# Shaping a minibinder against a Post-SET domain-containing protein

The target is a Post-SET domain-containing protein from Actinomycetota, or possibly one domain of it: MNAELVRIATTEAIFRNVNERIAESAQRFDADEAEFVCECGDRSCTHRLETPLDDYERVRAKPTRFLLAPGHEDGAIEKVVEQRGRFQVVEKFERTVVATVRSLNPRKPKPA

The starting design is an 80-residue minibinder: MEEIDKLFKEEGVSKKLRILILSLVEVIIELTVEVKGEDEAEEVLKYIIDMMKEAFKNGKTDELYDKVHELIFELIDELQ

The predicted pose of the binder on its target:
């Protein structure tokens, strides 16, 4: 298993956890949208993504899908599956990254 | 974290920024407890509170997000 790919995937999963808390808080305020962070894991990326909560929930329905700023995808590990102008949805395909983000998925504490 | 939320409410910061920063801080504290322990997490929390007070005093709340974002990466580096 490639340790650098695990580090990248772990970083992205950490920002997924941040966005989960943002979504939870926004729902408590009965908001229709929230400002999320880009989940690309790039240290220099501080993009904030205004995203409808319905769209965010669709992203979270699959543990391999992530919310990114447009153009921030890494084609070696993921592909763009949806573009919405202010944000895009990617799906991880690299096997180490997929395994890592699935294992760290906050919504499936016991899938098997 | 209640102290941080109180500071945001007292300064009249937008709801979206408040949610964003609180969510980042919560993850930072969780990571710090996991990596360094609760005593260090308390020190990090004090550091963040002081940083927030300085940002509000100087009207630089946009810099606050960048600083909190950098803290997450500093913790990620220490996971090595």
């Amino acid at each position: 298993m490639n340790a650098e790919l695990v580090r990248i995937a772990t970083t992205e999963a950490i920002f997924r956890n941040v966005n989960e808390r943002i979504a939870e808080s926004a729902q408590r305020f009965d908001a229709d949208e929230a400002e999320f962070v880009c989940e690309c894991g790039d240290r220099s990326c501080t993009h904030r993504l205004e995203t409808p909560l319905d769209d965010y929930e669709r992203v979270r329905a699959k543990p391999t899908r992530f919310l990114l700023a447009p153009g921030h995808e890494d084609g070696a590990i993921e592909k763009v599956v949806e573009q919405r102008g202010r944000f895009q949805v990617v799906e991880k395909f690299e096997r180490t990254v997929v395994a890592t983000v699935r294992s760290l998925n906050p919504r499936k504490p016991k899938p098997a | 974290m209640e102290e941080i939320d109180k500071l945001f409410k007292e300064e009249g910061v937008s709801k979206k920024l408040r949610i964003l920063i609180l969510s980042l801080v919560e993850v930072i504290i969780e990571l710090t407890v996991e990596v360094k322990g609760e005593d260090e997490a308390e020190e990090v929390l004090k550091y963040i509170i002081d940083m927030m007070k300085e940002a509000f005093k100087n009207g630089k709340t946009d810099e606050l997000y960048d600083k909190v974002h950098e803290l997450i990466f500093e913790l990620i580096d220490e996971l090595q």

The site on the target has a helical face, with hydrophobic I14, F15, V18, I22 and F29 alongside charged R21. Beside it lie a loop carrying R43 and T46 and strands carrying E33, V37, R48 and E50. The binder meets this surface with helices 2 and 4.

All structures and binding effects here come from computational prediction, not laboratory measurement. Each round changes binder residues in the current lead, the best design so far, and is judged against it.

## Helix 4 and the target loop

Round 1 makes F73Q and D77E. Binder F73 rests against target T11, F15 and G41 through R43, while D77 forms a salt bridge with R43. What the pair produces is tighter predicted binding, and both changes carry forward. Q73 touches target R43 and S44, and E77 keeps the bridge while also lying against R43. A polar residue may suit this loop, and glutamate may reach the arginine more easily, but their contributions cannot be separated.

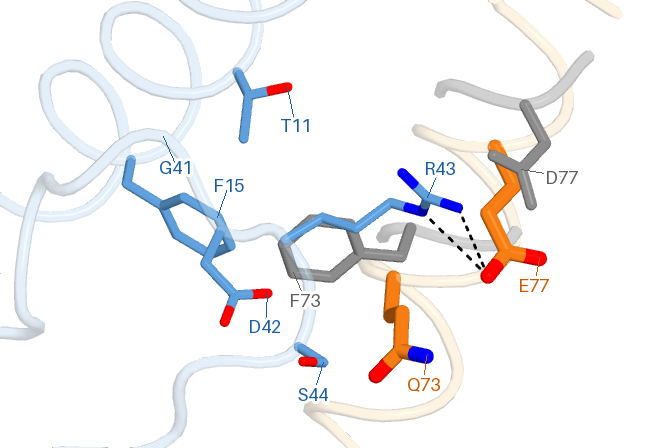
F73Q and D77E, with old side chains gray, new ones orange, and target residues including F15, R43 and S44 blue. Dashes in these pictures mark polar contacts in a single prediction; the text follows the consensus of the predictions, so the two can differ.

## The target's helical face

Round 2 makes S23T, V27S, E30H and E77Q. Binder S23 hydrogen-bonds to the target's I22 backbone, V27 touches target N17, V18 and R21, and the glutamates pair with target R21 and R43. What these changes do to predicted binding is weaken it. That hydrogen bond and both salt bridges disappear, and S27 only grazes V18. Lost charge pairing and thinner packing probably share the blame.

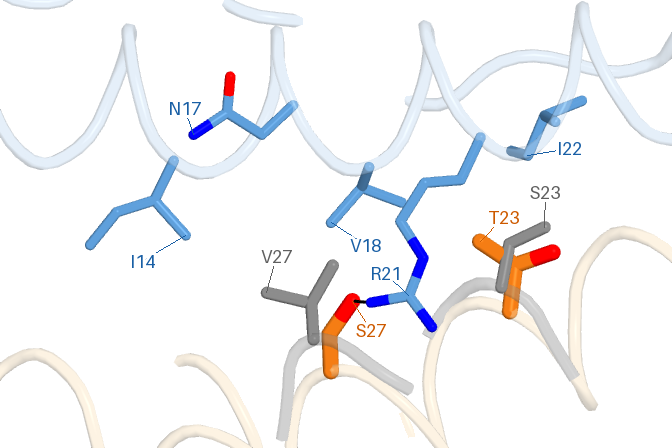
S23T and V27S beside target N17, V18, R21 and I22.

Round 3 makes E30Q and Q80R. Binder E30 pairs with target R21, while Q80 hydrogen-bonds to target T11 and the R7 backbone. In this variant, the modelled interaction is weakened. Neutral Q30 has no steady partner, and R80 touches R7 without either hydrogen bond. Removing an acid and adding a base plausibly suits this arginine-rich face poorly.

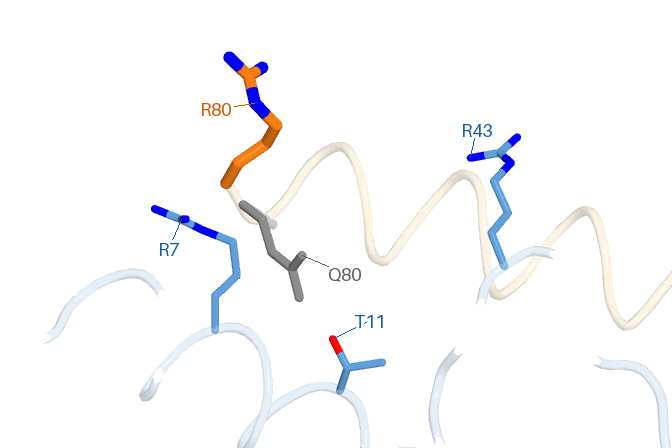
Q80R with target R7, T11 and R43.

Round 4 makes K15M and Q80Y. Binder K15 leans on target F29, and Q80 engages target R7 and T11. The outcome is a predicted loss of binding. M15 still meets F29, whereas Y80 lies against target R7 and T10 without glutamine's hydrogen bonds, making it the likelier cause.

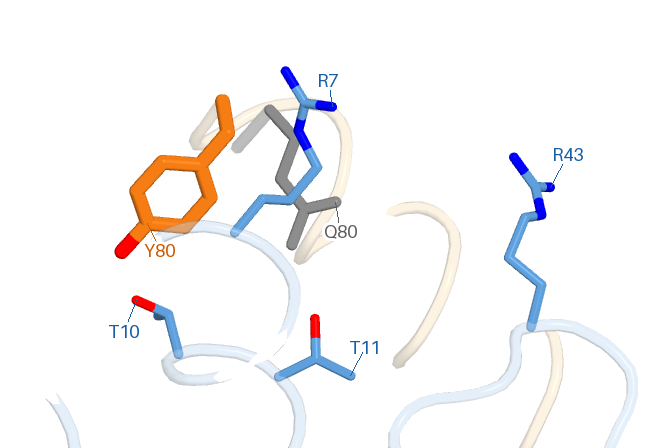
Q80Y near target R7, T10 and T11.

Round 5 pairs K15M, beside target F29, with I76V. Binder I76 contacts target T11, I14, F15 and R43. The computed interaction roughly keeps the strength of the current lead, which stays in place. M15 retains F29, and the shorter V76 gives up only F15. Both changes seem tolerated, which points further toward Q80Y in round 4.

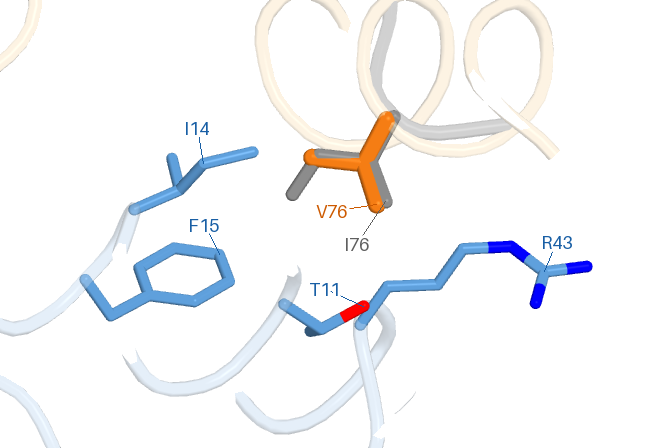
I76V among target T11, I14, F15 and R43.

Round 6 makes R18Q and I19Y. Binder R18 just brushes target F29, while I19 nestles among target I22, S25, A26 and F29. What these changes produce is weaker predicted binding. Q18 makes no lasting contact, Y19 loses I22, and binder K15 leaves F29. The tyrosine ring may fit this patch less well than compact isoleucine.

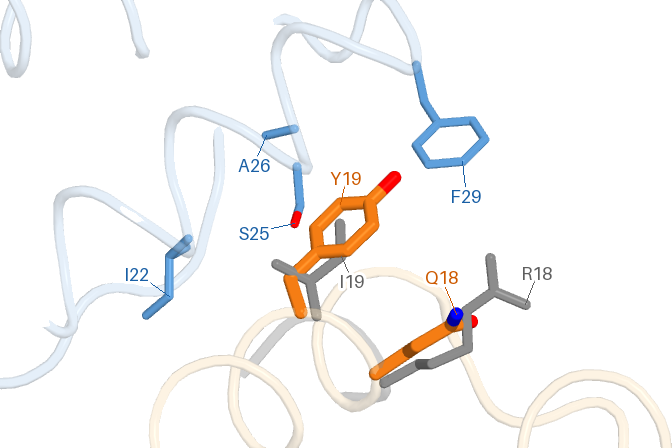
I19Y and R18Q with target I22, S25, A26 and F29.

## Both binder helices and the target strands

Round 7 makes K15M, L17T, E26S and Q73H. Binder K15 touches target F29, L17 has no steady partner, E26 bridges to target R21, and Q73 meets target R43 and S44. What this set does to predicted binding is strengthen it, and all four changes enter the current lead.

M15 keeps F29, T17 remains without a partner, and S26 hydrogen-bonds to R21. H73 contacts target F15 and R43, while binder D62 and E70 gain salt bridges to target R48 and R43. Histidine's small polar ring may suit the boundary between an aromatic residue and a charged loop, though no single change can take the credit.

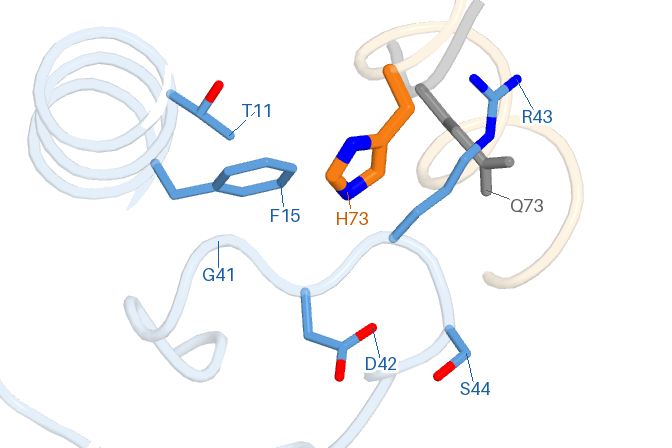
Q73H near target F15, R43 and S44.

Round 8 makes L20P and S26E. Binder L20 lies against target R48, and S26 hydrogen-bonds to target R21. In this variant, the predicted interaction is greatly weakened. E26 restores a salt bridge that earlier leads carried, but P20 shifts to target I22, and binder Y65 loses target V37 and its bond to the T46 backbone. Proline, which lacks a backbone NH, probably distorts helix 2.

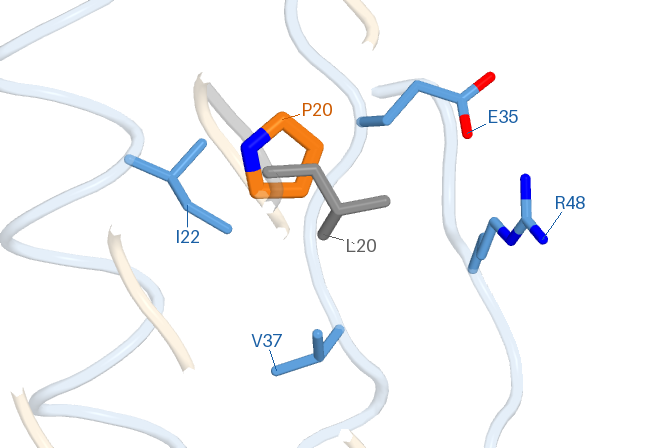
L20P with target I22, E35, V37 and R48.

Round 9 makes L20A and H73Q, replacing the leucine on target R48 and the histidine on target F15 and R43. The outcome is a loss of modelled binding. A20 only skims target I22 and E35. Q73 keeps both partners and bonds to the target's D42 backbone, but binder E70 loses its bridge. Alanine may be too short to reach R48, although either change could contribute.

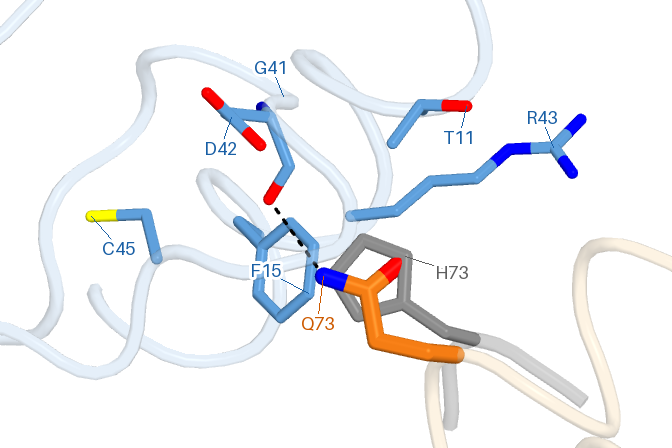
H73Q beside target F15, D42 and R43.

Round 10 makes K16D, V27Y, Y65L and H73Q. Binder K16 bridges to target E33 and E50, V27 touches target V18 and R21, and H73 meets target F15 and R43. Binder Y65 covers target V37, T46 and R48 and bonds to the T46 backbone. The predicted interaction loses much of its strength against the current lead. The binder cannot be placed reliably, so contacts offer no explanation. Charge repulsion at 16 and crowding at 27 are possibilities.

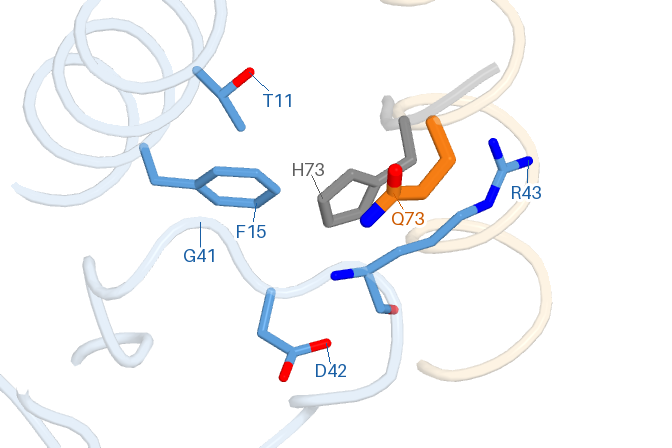
H73Q, laid onto the earlier design's pose, near target F15, D42 and R43.

Round 11 makes S26W, Y65W, E70K and I72L. Binder S26, E70 and I72 contact target R21, R43 and F15 respectively, while Y65 spans target V37, T46 and R48. What this combination produces is far weaker predicted binding. W26 loses the hydrogen bond, W65 keeps only R48, and K70 touches T46 instead of pairing with R43. L72 adds target I14, apparently too little to offset the lost polar contacts.

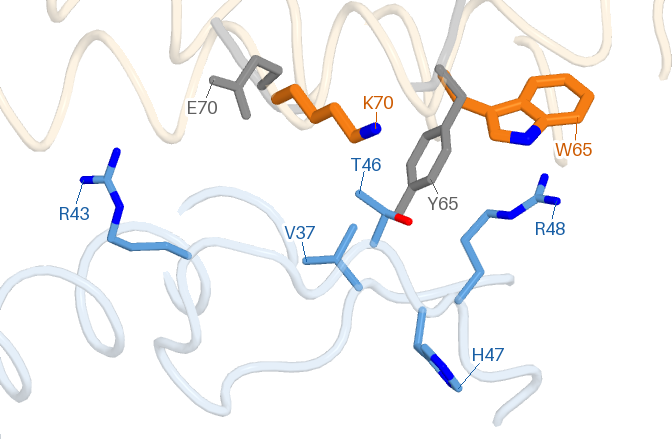
Y65W and E70K with target V37, R43, T46 and R48.

Round 12 makes K16S, Y65F, I76Y and Q80M. Binder K16 pairs with target E33 and E50, Y65 bonds to target T46, I76 touches target T11 and I14, and Q80 meets target R7. What these changes do to computed binding is weaken it sharply. S16 loses both bridges, and F65 retains only target R48. Y76 moves to target I14 and N17, and M80 to target T10 and L104. The missing hydroxyl at 65 may matter, but so may the wider rearrangement.

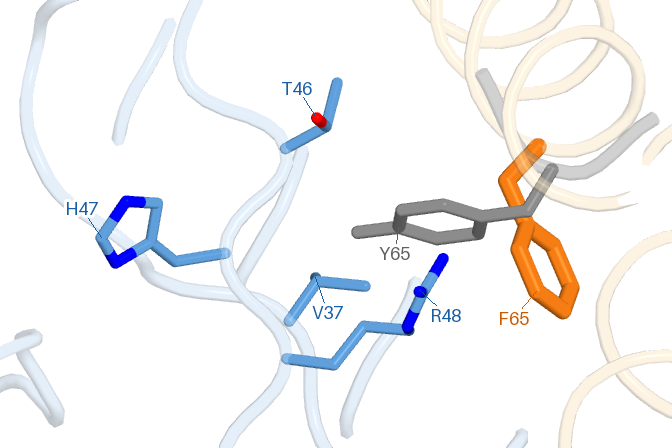
Y65F beside target V37, T46 and R48.

Round 13 makes K16D, I19L, E30R and E70D. Binder I19 sits between target I22 and F29, K16 bridges to target E33 and E50, and E30 and E70 pair with target R21 and R43. In this variant, the predicted interaction is weakened. D70 keeps its bridge, but D16 disengages, L19 loses target I22 and A26, and R30 brings positive charge near R21. The charge reversals are likely contributors.

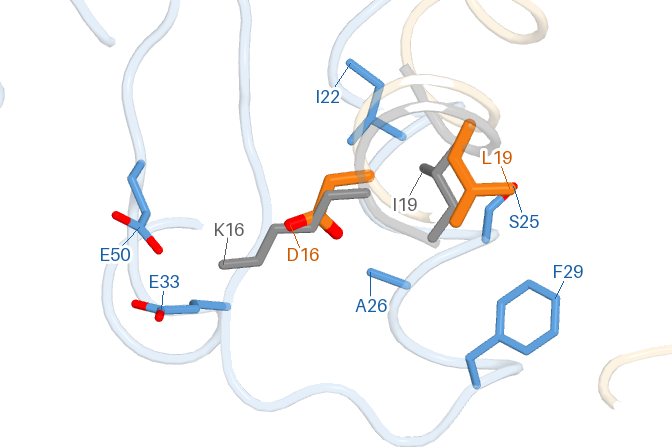
I19L and K16D with target I22, F29, E33 and E50.

Round 14 makes L20F and Y65S. Both original residues touch target R48, with Y65 also reaching target V37 and T46. The outcome is a large predicted loss of binding. F20 spreads over target I22, E35, V37 and R48, while S65 scarcely reaches R48. Extra packing from helix 2 apparently cannot replace the tyrosine.

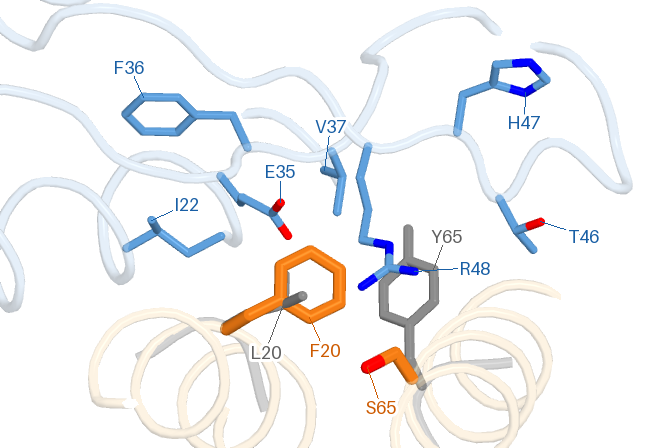
L20F and Y65S among target I22, E35, V37, T46 and R48.

## Around target F15, V18 and the loop

Round 15 makes S23E and H73W. Binder S23 bonds to the target's I22 backbone, and H73 touches target F15 and R43. The modelled interaction loses strength against the current lead. E23 adds target S25 but lacks the hydrogen bond, W73 adds target T11, G41 and D42, and binder L31 leaves target I14. Larger side chains may touch more while seating the helices less well.

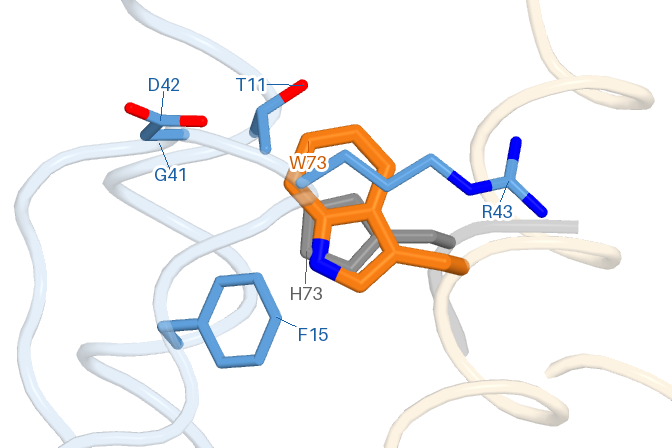
H73W with target T11, F15, G41, D42 and R43.

Round 16 makes L24Y, E30R, L31A and E70S. The binder leucines touch target V18 and I14, and the glutamates pair with target R21 and R43. What the changes produce is weaker expected binding. Y24 adds target F15 and V37, but R30 and A31 disengage, S70 hardly meets R43, and binder K16 loses its bridges. Lost charge pairing probably outweighs the added packing.

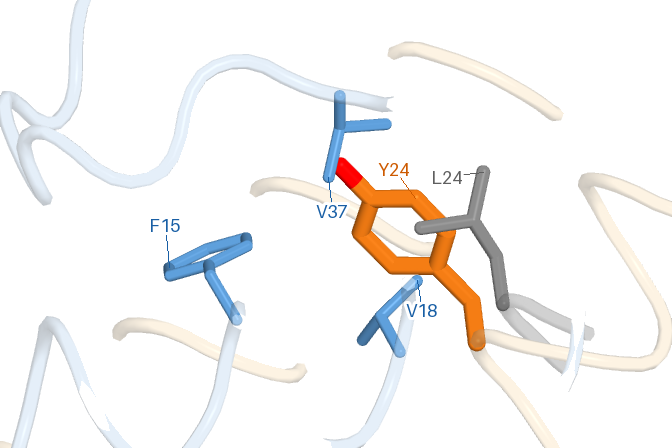
L24Y beside target F15, V18 and V37.

Round 17 makes H69Q and H73Y. Binder H69 touches target F15 and T46 and bonds to the C45 backbone, while H73 meets target F15 and R43. What the pair does to predicted binding is weaken it. Y73 gains a bond to the target's D42 backbone, but Q69 keeps only F15, and binder Y65 loses its hydrogen bond. A looser hold on C45 and T46 may be responsible.

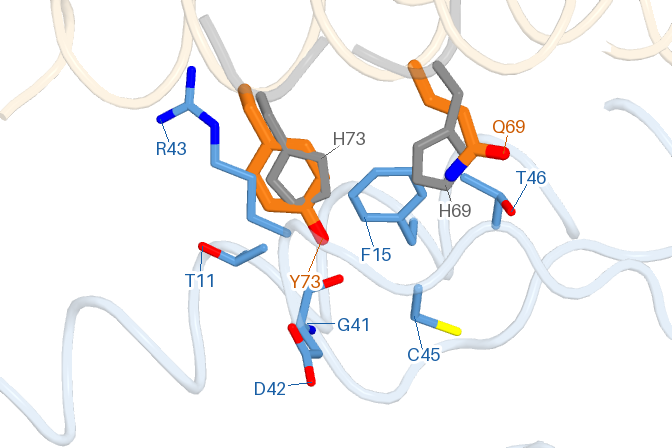
H73Y and H69Q with target F15, D42, R43, C45 and T46.

Round 18 combines Y65A and E70R with H69Q and H73Y. Binder Y65 bonds to target T46, E70 pairs with target R43, and both histidines touch target F15. In this variant, the computed interaction is weakened. Q69 bonds to target C45 and R48, but A65 only grazes R48, R70 forms no bridge, and Y73 leaves F15. These losses plausibly hurt, though the contacts do not clearly explain why the drop is milder than in other rounds replacing Y65.

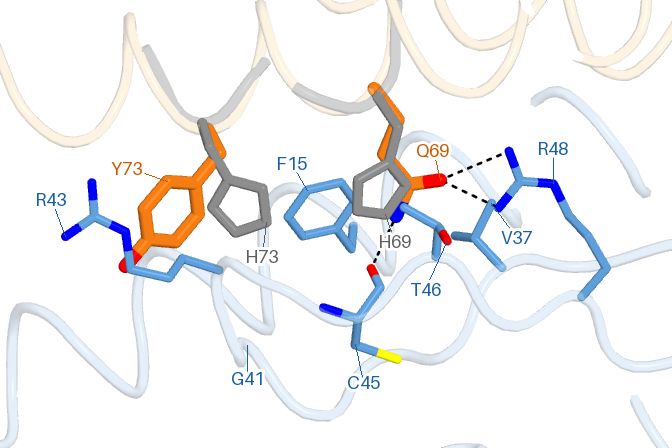
H73Y and H69Q near target F15, R43, C45 and R48.

Round 19 makes L24F, E30A, E70Y and H73D. Binder L24 touches target V18, the glutamates bridge to target R21 and R43, and H73 meets target F15 and R43. The outcome is a steep loss of predicted binding. F24 adds target F15 and V37, and D73 bridges to R43 but leaves F15. A30 and Y70 have no steady partners, and binder S26 and V27 also release R21, which probably contributes.

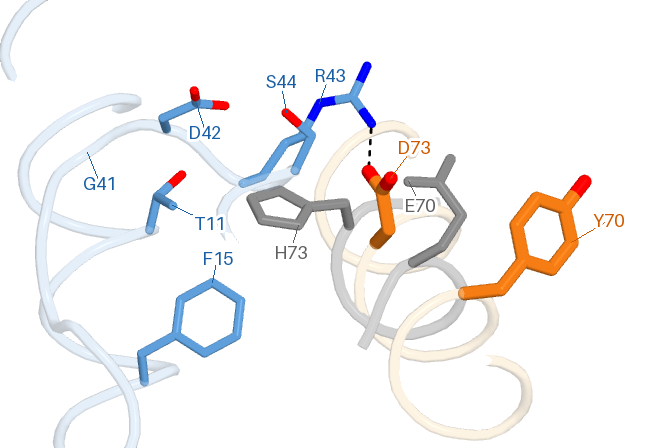
H73D and E70Y with target F15, D42, R43 and S44.

## The whole interface

The best design overall comes from round 7, differing from the start by K15M, L17T, E26S, F73H and D77E, and its interface is confidently predicted.

Its sequence is: MEEIDKLFKEEGVSMKTRILILSLVSVIIELTVEVKGEDEAEEVLKYIIDMMKEAFKNGKTDELYDKVHELIHELIEELQ

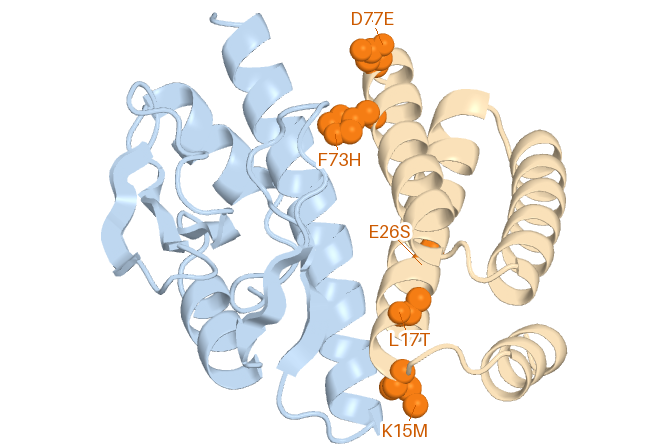
The final complex, with the target pale blue, the binder pale orange, and side chains that differ from the start as orange spheres.

Because every round combines changes, preferences at single positions remain inferences. On binder helix 2, the predictions favor aliphatic I19, L20, L24, V27 and L31 for packing, with small S23 bonding to the target backbone. They also favor matched charges: binder K16 opposite target E33 and E50, and acids at binder 30, 62, 70 and 77 opposite target R21, R48 and R43.

On helix 4, they favor Y65 and H69, rings that both pack and hydrogen-bond to the target loop's backbone, along with a modest polar residue such as histidine at 73 and aliphatic residues at 72 and 76. Glutamine suits position 80, while 15 accepts lysine or methionine. They disfavor proline within helix 2, reversed or removed charges at 16, 30 and 70, and bulky aromatics that add contact while established polar pairings are lost.